Substitutions in a minibinder against a Fido domain-containing protein

The target was a Fido domain-containing protein from the Microgenomates group.

Target sequence: MKYLTVDEVVAMHSGVIKQFGGLPGIHSFDLLYSAIERPKATFGGDDLYETIFDKAAALIHSLILNHPFVDGNKRTAFVSLARFLYINKVKFMANQREIVSYFLNIEQKKPTIRLIASWINKHCQ

Starting binder sequence: MKITIEEAFEEFKEFLKENPEFVGEISEEKLDSAAEFYVELFKKEIEEEGMTKEEARKQIAIFLANYLVIYFLMEKLK

A model of the two together, with the target as the first chain:
Amino acid sequence: MKYLTVDEVVAMHSGVIKQFGGLPGIHSFDLLYSAIERPKATFGGDDLYETIFDKAAALIHSLILNHPFVDGNKRTAFVSLARFLYINKVKFMANQREIVSYFLNIEQKKPTIRLIASWINKHCQ
Amino acid sequence: MKITIEEAFEEFKEFLKENPEFVGEISEEKLDSAAEFYVELFKKEIEEEGMTKEEARKQIAIFLANYLVIYFLMEKLK
């Protein structure tokens, strides 16, 4: 299992802000570090997030809902999701409208990590 | 057969010019910025793992699909 580093996610965020605009900056480094490390979390020696889909869901749940960046948290979460799945050789195939609708839904409805993982799994090959 | 960072940057720009339907009209400044974002995102694959021109073009198509998603997320947030 390959994981994203904090430096990689910061670089992706910087690119998102540069390309699409918004305010730069990290609101809370502790929340950012926690979000990036969450997929590796264990309980009693076992992974808390077992599948790649569980891990990806934990990552984007934290990025979207905990707001570690000043701006661009949803956009960074999407790029991070796409990158995380890619480096682990998982093909993510959802149409753009479905992705936008679901990411907005995450912030509004605050679904569980399990529900997010199910949605990611449904769109992966 | 493997491309460099500079070749991937130019390949991205060439692909976008050949396929304007992905992002519509794009300024030269934004084209360079998007190419920089692309090569930074896949730097490990290009430099460390190696990437052919064909692999890069397939990956660029995936990146451009995600680019539109990021664009729509920005619009909905504003």

All structures and binding effects described here were predicted by computation, not measured in the laboratory.

Candidate 1. Phe42Trp and Leu73Ile were introduced into the starting binder, the initial reference. Phe42, in helix 2, had packed against target Tyr86, and Leu73, in helix 3, against target Arg75 and Val100. The variant was predicted to keep roughly the affinity of the reference and was not retained. Trp42 stayed on Tyr86, while Ile73 met target Phe78, Gln96, Ile99 and Val100. Gains elsewhere, such as binder Tyr71 reaching target Phe20, may have been offset by losses, including the hydrogen bond from binder Gln59 to Tyr86.

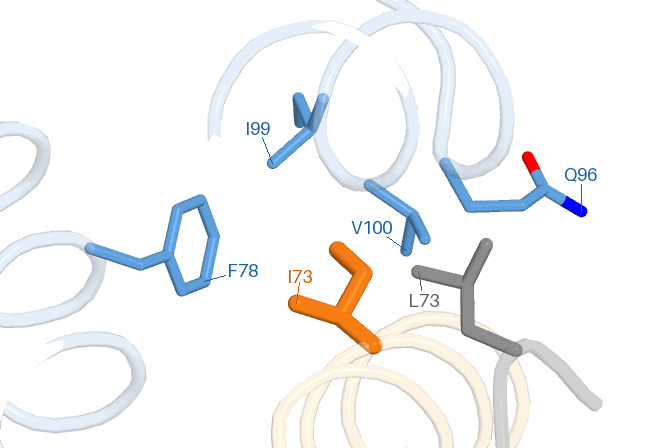
Leu73Ile near target Phe78, Gln96, Ile99 and Val100, with the old binder superposed on the new pose (old side chain gray, new orange, target residues blue). In every panel, a dashed line is a polar contact in that particular model; the discussion ignores those that don't recur across predictions.

Candidate 2. Lys30Asn in helix 2 was combined with Leu68Phe in helix 3. Lys30 had only grazed target Gln19, and Leu68 target Gln96. Benchmarked against the reference, the variant ranked far lower for predicted binding and was discarded. It could not be placed reliably on the target. The loss of such marginal contacts did not explain this, and neither substitution could be singled out.

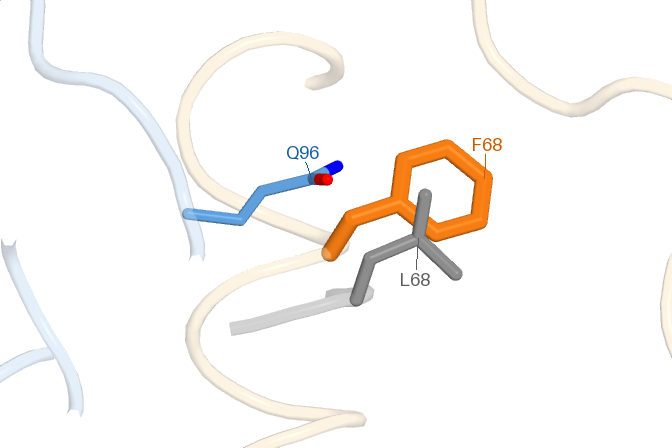
Leu68Phe beside target Gln96.

Candidate 3. Lys76Leu altered a residue near the end of helix 3 that had rested against target Leu104. The substitution was expected to weaken binding greatly and was dropped. No dependable binding pose emerged. Although leucine might seem a natural partner for Leu104, this position may need a charged or polar tip that can face water.

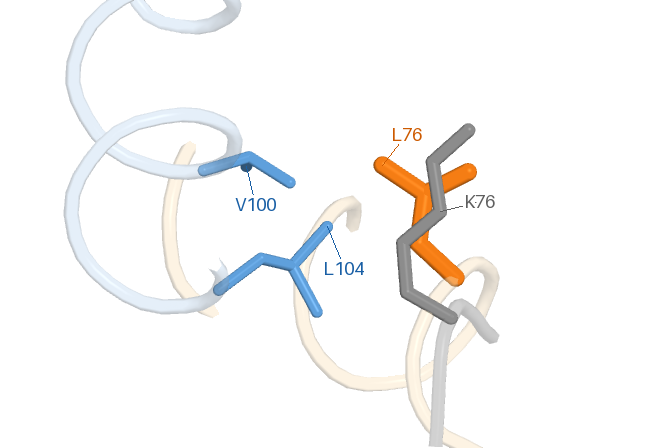
Lys76Leu with target Val100 and Leu104.

Candidate 4. Glu40Asn in helix 2 was paired with Ala65His in helix 3. Glu40 had made no persistent target contact, and Ala65 had just brushed target Gln96. Our model estimated that the pair boosted binding substantially, and the variant became the reference. His65 packed against target Met93 and Gln96 and hydrogen-bonded to Gln96 and the backbone of target Ala94, while Asn40 remained out of contact. A larger ring with polar nitrogens plausibly reached partners that alanine could not, although His65 was not tested alone.

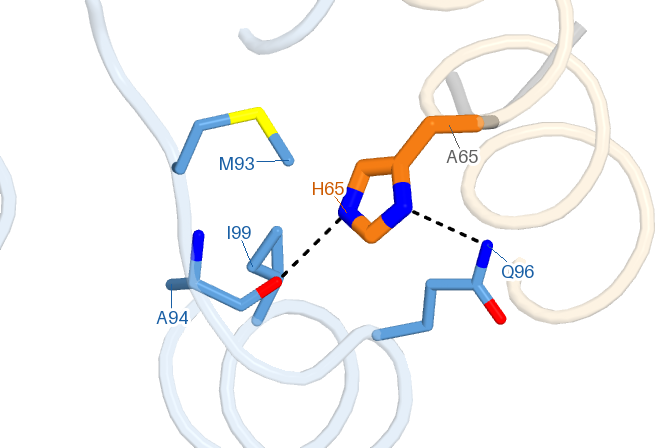
Ala65His among target Met93, Ala94, Gln96 and Ile99.

Candidate 5. Tyr67Phe and Leu77Ile both lay in helix 3. Tyr67 had hydrogen-bonded to target Gln19 and packed against it and target Phe20, while Leu77 had leaned on target Lys74. The variant was predicted to lose much of its affinity and was set aside. Phe67, lacking the hydroxyl, kept only the packing on Gln19, and Ile77 left Lys74 for a glancing contact with target Leu104. The missing hydrogen bond was a plausible cause, but either substitution could have contributed.

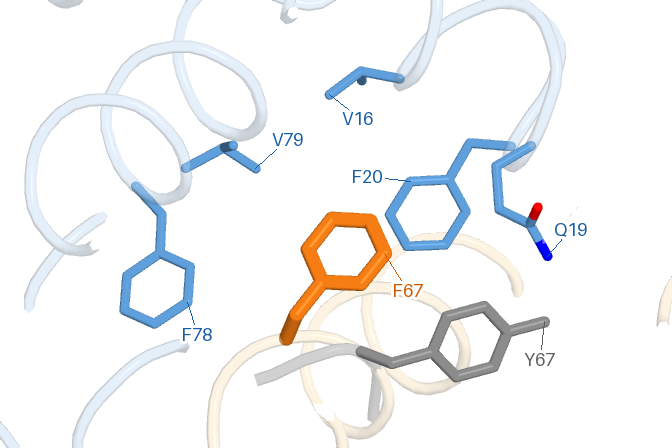
Tyr67Phe with target Val16, Gln19 and Phe20.

Candidate 6. Phe42Ala and Glu45Arg changed neighboring positions on helix 2. Both original residues had packed against target Tyr86, and Glu45 had also formed a salt bridge with target Arg83. In predicted binding, the variant ranked far below the reference, which was kept. The model found no convincing pose. Removing an aromatic ring and placing a positive charge opposite Arg83 could each have disrupted this patch.

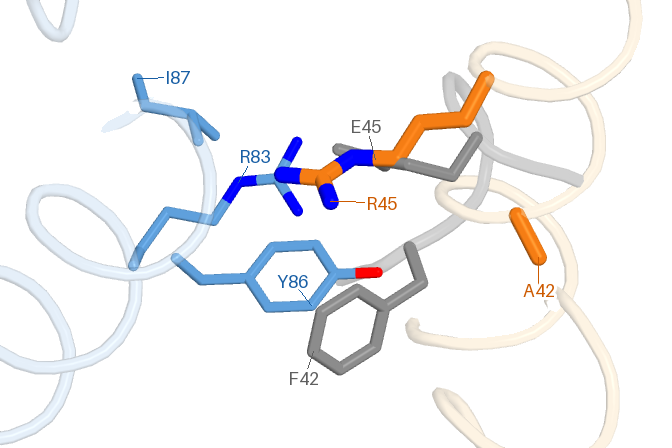
Glu45Arg and Phe42Ala near target Arg83, Tyr86 and Ile87, with the variant superposed on the earlier pose.

Candidate 7. Ile70Leu changed a helix 3 residue that had packed against target Phe20, Arg75 and Val79. The substitution was expected to improve binding and was carried into the new reference. Leu70 preserved those contacts and added target Phe78, while binder Phe37 gained packing on target Gln19. Leucine has the same size as isoleucine but branches farther from the backbone, which probably suited this largely hydrophobic site and also favors a helix.

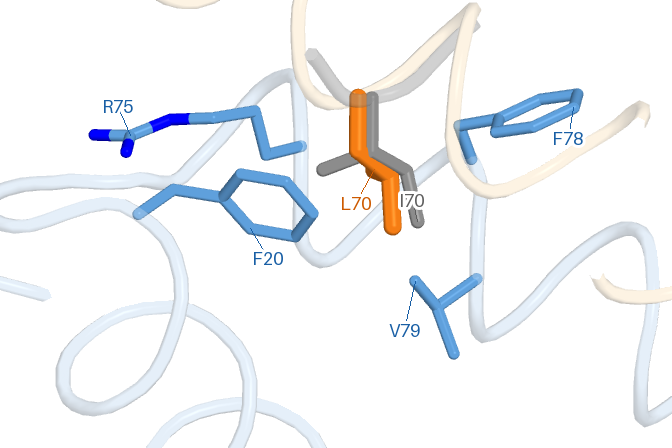
Ile70Leu among target Phe20, Arg75, Phe78 and Val79.

Candidate 8. Leu73Asn replaced the helix 3 side chain lying against target Arg75 and Val100. Our model estimated that it diminished binding, and the reference stood. Asn73 kept Val100 and hydrogen-bonded to target Gln96, but it left Arg75, and binder His65 and Leu68 lost contacts with Gln96. The new bond apparently did not compensate. Together with the tolerance of isoleucine in candidate 1, this suggested a preference for a nonpolar side chain.

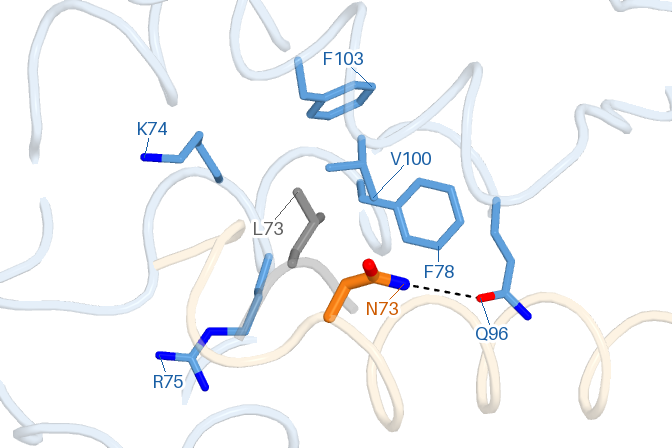
Leu73Asn with target Arg75, Phe78, Gln96 and Val100.

Candidate 9. Leu68Ser and Leu70Phe were made together in helix 3. Leu68 had packed against target Gln96, and Leu70 against target Phe20, Arg75, Phe78 and Val79. A large loss of affinity was predicted, and the variant was discarded. Its placement on the target was uncertain. Phenylalanine may have crowded the site that leucine filled, or serine may have weakened the helix and its packing.

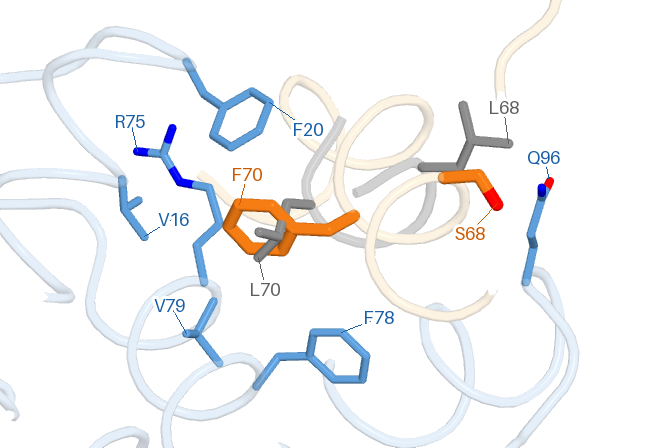
Leu70Phe and Leu68Ser with target Phe20, Arg75, Phe78, Val79 and Gln96.

Candidate 10. Lys58Glu reversed the charge of a helix 3 residue that had no lasting target contact. Benchmarked against the reference, the variant ranked lower for predicted binding and was not kept. Glu58 nevertheless formed a salt bridge with target Lys91, so the contacts did not account for the result.

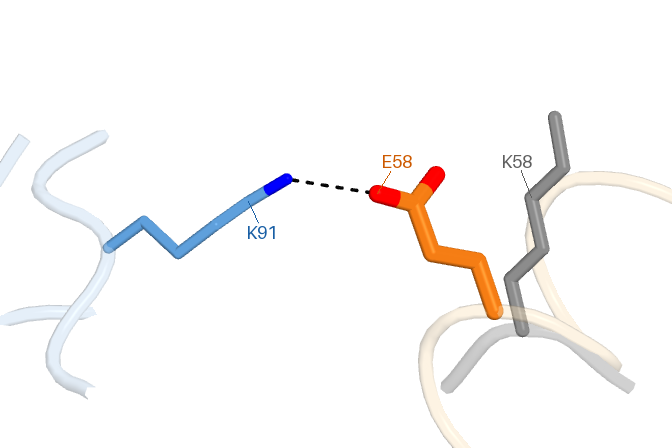
Lys58Glu beside target Lys91.

Candidate 11. Asn66Ser and Met74Glu were combined in helix 3. Asn66 had packed against target Phe78, and Met74 against target Phe20 and Arg75. The pair was expected to weaken binding and was dropped. Ser66 still met Phe78, whereas Glu74 only skimmed target Lys74 and Leu104. Binder His65 and Leu68 lost contacts with target Gln96, and binder Lys76 left Leu104. This suggested looser seating of the helix, although the comparison alone could not assign the cause.

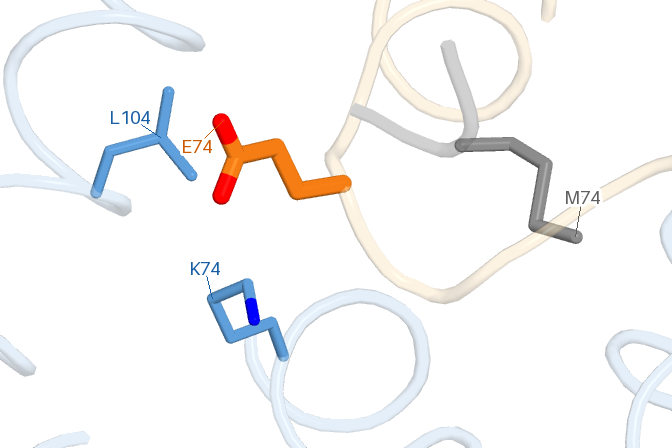
Met74Glu near target Lys74 and Leu104, with the old binder superposed on the new pose.

Candidate 12. Phe37Tyr and Lys44Ala both lay in helix 2. Phe37 had packed against target Gly15 and Gln19, while Lys44 had lightly touched target Arg83. Our model estimated that the pair diminished binding, so the reference was unchanged. Tyr37 added target Phe20, and Ala44 made no stable contact. Backbone hydrogen bonds from binder Ala34, Leu41 and His65 to the target disappeared, perhaps reflecting a small shift caused by either substitution.

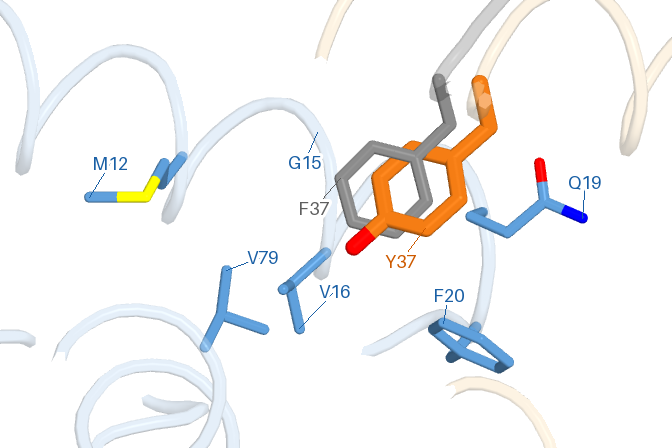
Phe37Tyr with target Gly15, Gln19 and Phe20.

Candidate 13. Glu45Ile replaced the helix 2 residue that paired with target Arg83 and packed against target Tyr86. The variant was predicted to lose considerable affinity and was set aside. No reliable pose was obtained. Isoleucine offered hydrophobic surface but no negative charge, so this result, like candidate 6, pointed to the importance of the salt bridge.

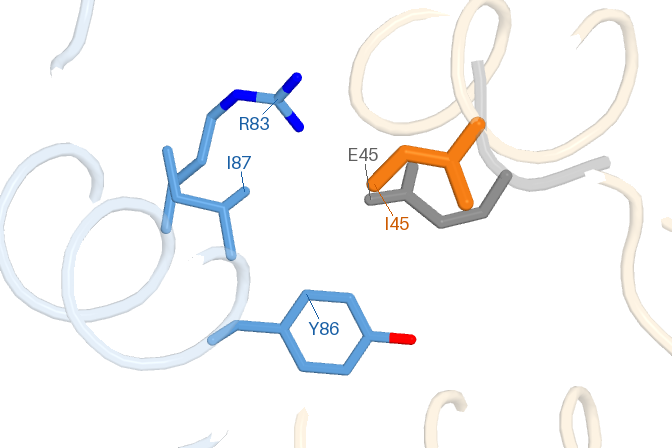
Glu45Ile near target Arg83, Tyr86 and Ile87.

Candidate 14. Leu41Arg in helix 2 accompanied Leu70Trp in helix 3. Leu41 had packed against target Met12 and hydrogen-bonded through its backbone to target Arg83, while Leu70 had contacted target Phe20, Arg75, Phe78 and Val79. The variant ranked far below the reference for predicted binding and was discarded. The model could not settle on a pose. Arginine may have been repelled by Arg83, and tryptophan may have been too bulky, but the effects were not separable.

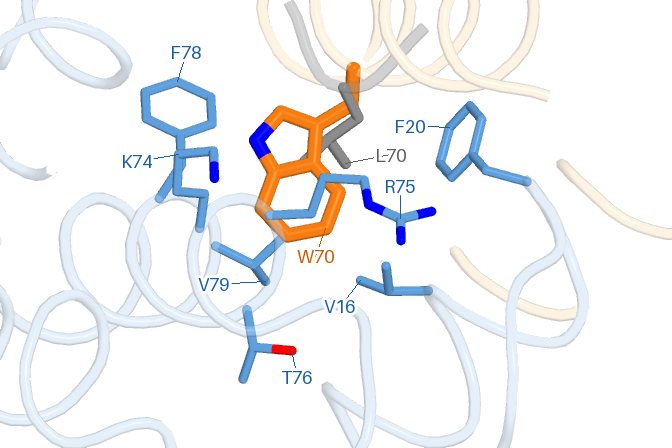
Leu70Trp among target Phe20, Arg75, Phe78 and Val79, with the variant superposed on the earlier pose.

Candidate 15. Met74Glu was tested alone, replacing the methionine that lay against target Phe20 and Arg75. It was expected to leave binding about as it was and was not adopted. Glu74 made only slight contact with target Lys74, but the backbones of binder Leu70 and Tyr71 gained hydrogen bonds to Arg75, possibly compensating. The predicted decline in candidate 11 therefore probably involved Asn66Ser, alone or in combination.

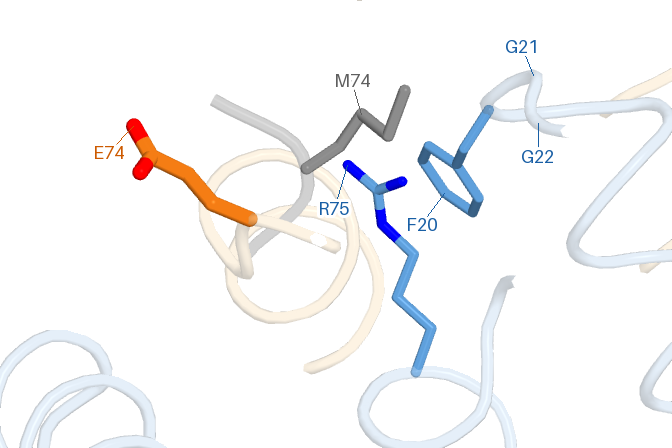
Met74Glu near target Phe20, Gly21, Gly22 and Arg75.

Candidate 16. Phe37Ser in helix 2 was paired with Leu70Arg in helix 3. Phe37 had covered target Gly15 and Gln19, and Leu70 had sat among target Phe20, Arg75, Phe78 and Val79. Our model estimated that the pair sharply diminished binding, and it was dropped. No credible pose resulted. Losing the aromatic ring or putting a positive charge into a hydrophobic site beside Arg75 could each have been responsible.

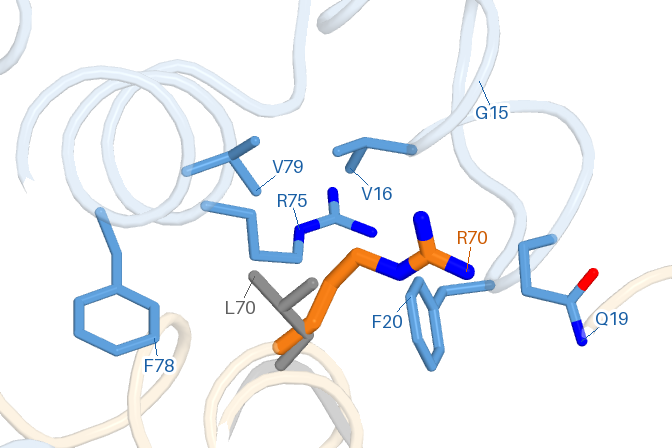
Leu70Arg near target Phe20, Arg75, Phe78 and Val79, with the variant superposed on the earlier pose.

Candidate 17. Ile26Leu, in a binder loop, was combined with Lys76Glu in helix 3. Ile26 had made no consistent target contact, and Lys76 had packed against target Leu104. The variant was predicted to gain affinity and became the reference. Leu26 stayed clear of the target, Glu76 kept the Leu104 contact, and binder Lys30 gained a backbone hydrogen bond to target Gln19. Unlike leucine in candidate 3, glutamate preserved a charged tip, but the contacts did not show which substitution produced the gain.

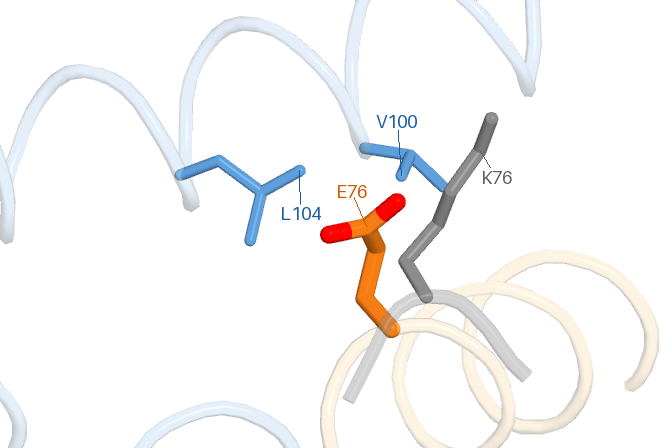
Lys76Glu with target Val100 and Leu104.

Candidate 17 was the best design overall, carrying Ile26Leu, Glu40Asn, Ala65His, Ile70Leu and Lys76Glu. It ranked far above the starting binder for predicted binding, and its interface was modelled with confidence.

Final binder sequence: MKITIEEAFEEFKEFLKENPEFVGELSEEKLDSAAEFYVNLFKKEIEEEGMTKEEARKQIAIFLHNYLVLYFLMEELK

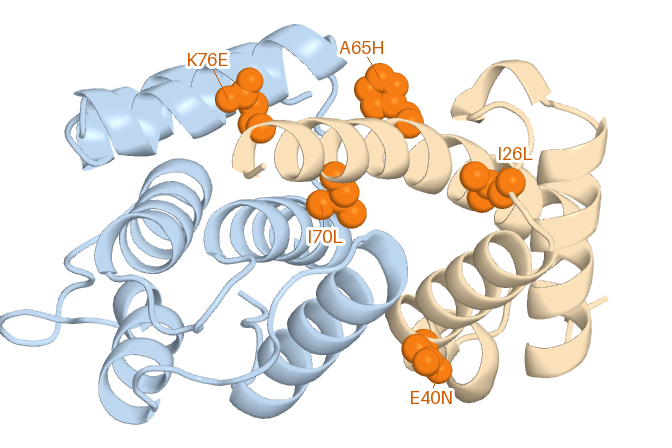
The final complex, with the target pale blue, the binder pale orange and side chains differing from the start as orange spheres.

The predictions favored a binder that engaged this target through helices 2 and 3. On helix 3, they favored leucine at position 70 against target Phe20, Arg75, Phe78 and Val79, and a nonpolar residue at 73 near target Val100. The clearest polar choice was the acidic Glu45 on helix 2, opposite target Arg83. With less certainty, because the evidence came from paired substitutions, they favored binder His65 beside target Ala94 and Gln96, the Tyr67 hydroxyl at target Gln19, and retention of Phe37, Leu41, an aromatic residue at 42, Asn66 and Leu68. Binder position 76 appeared to suit a charged side chain, whereas 74 tolerated either methionine or glutamate.

The predictions argued against removing the charge at binder position 45 and against Asn73, Leu76 and Glu58. Aromatic or positively charged residues at 70 were also disfavored, though always alongside another substitution. An added hydrogen bond or salt bridge did not by itself ensure better predicted binding.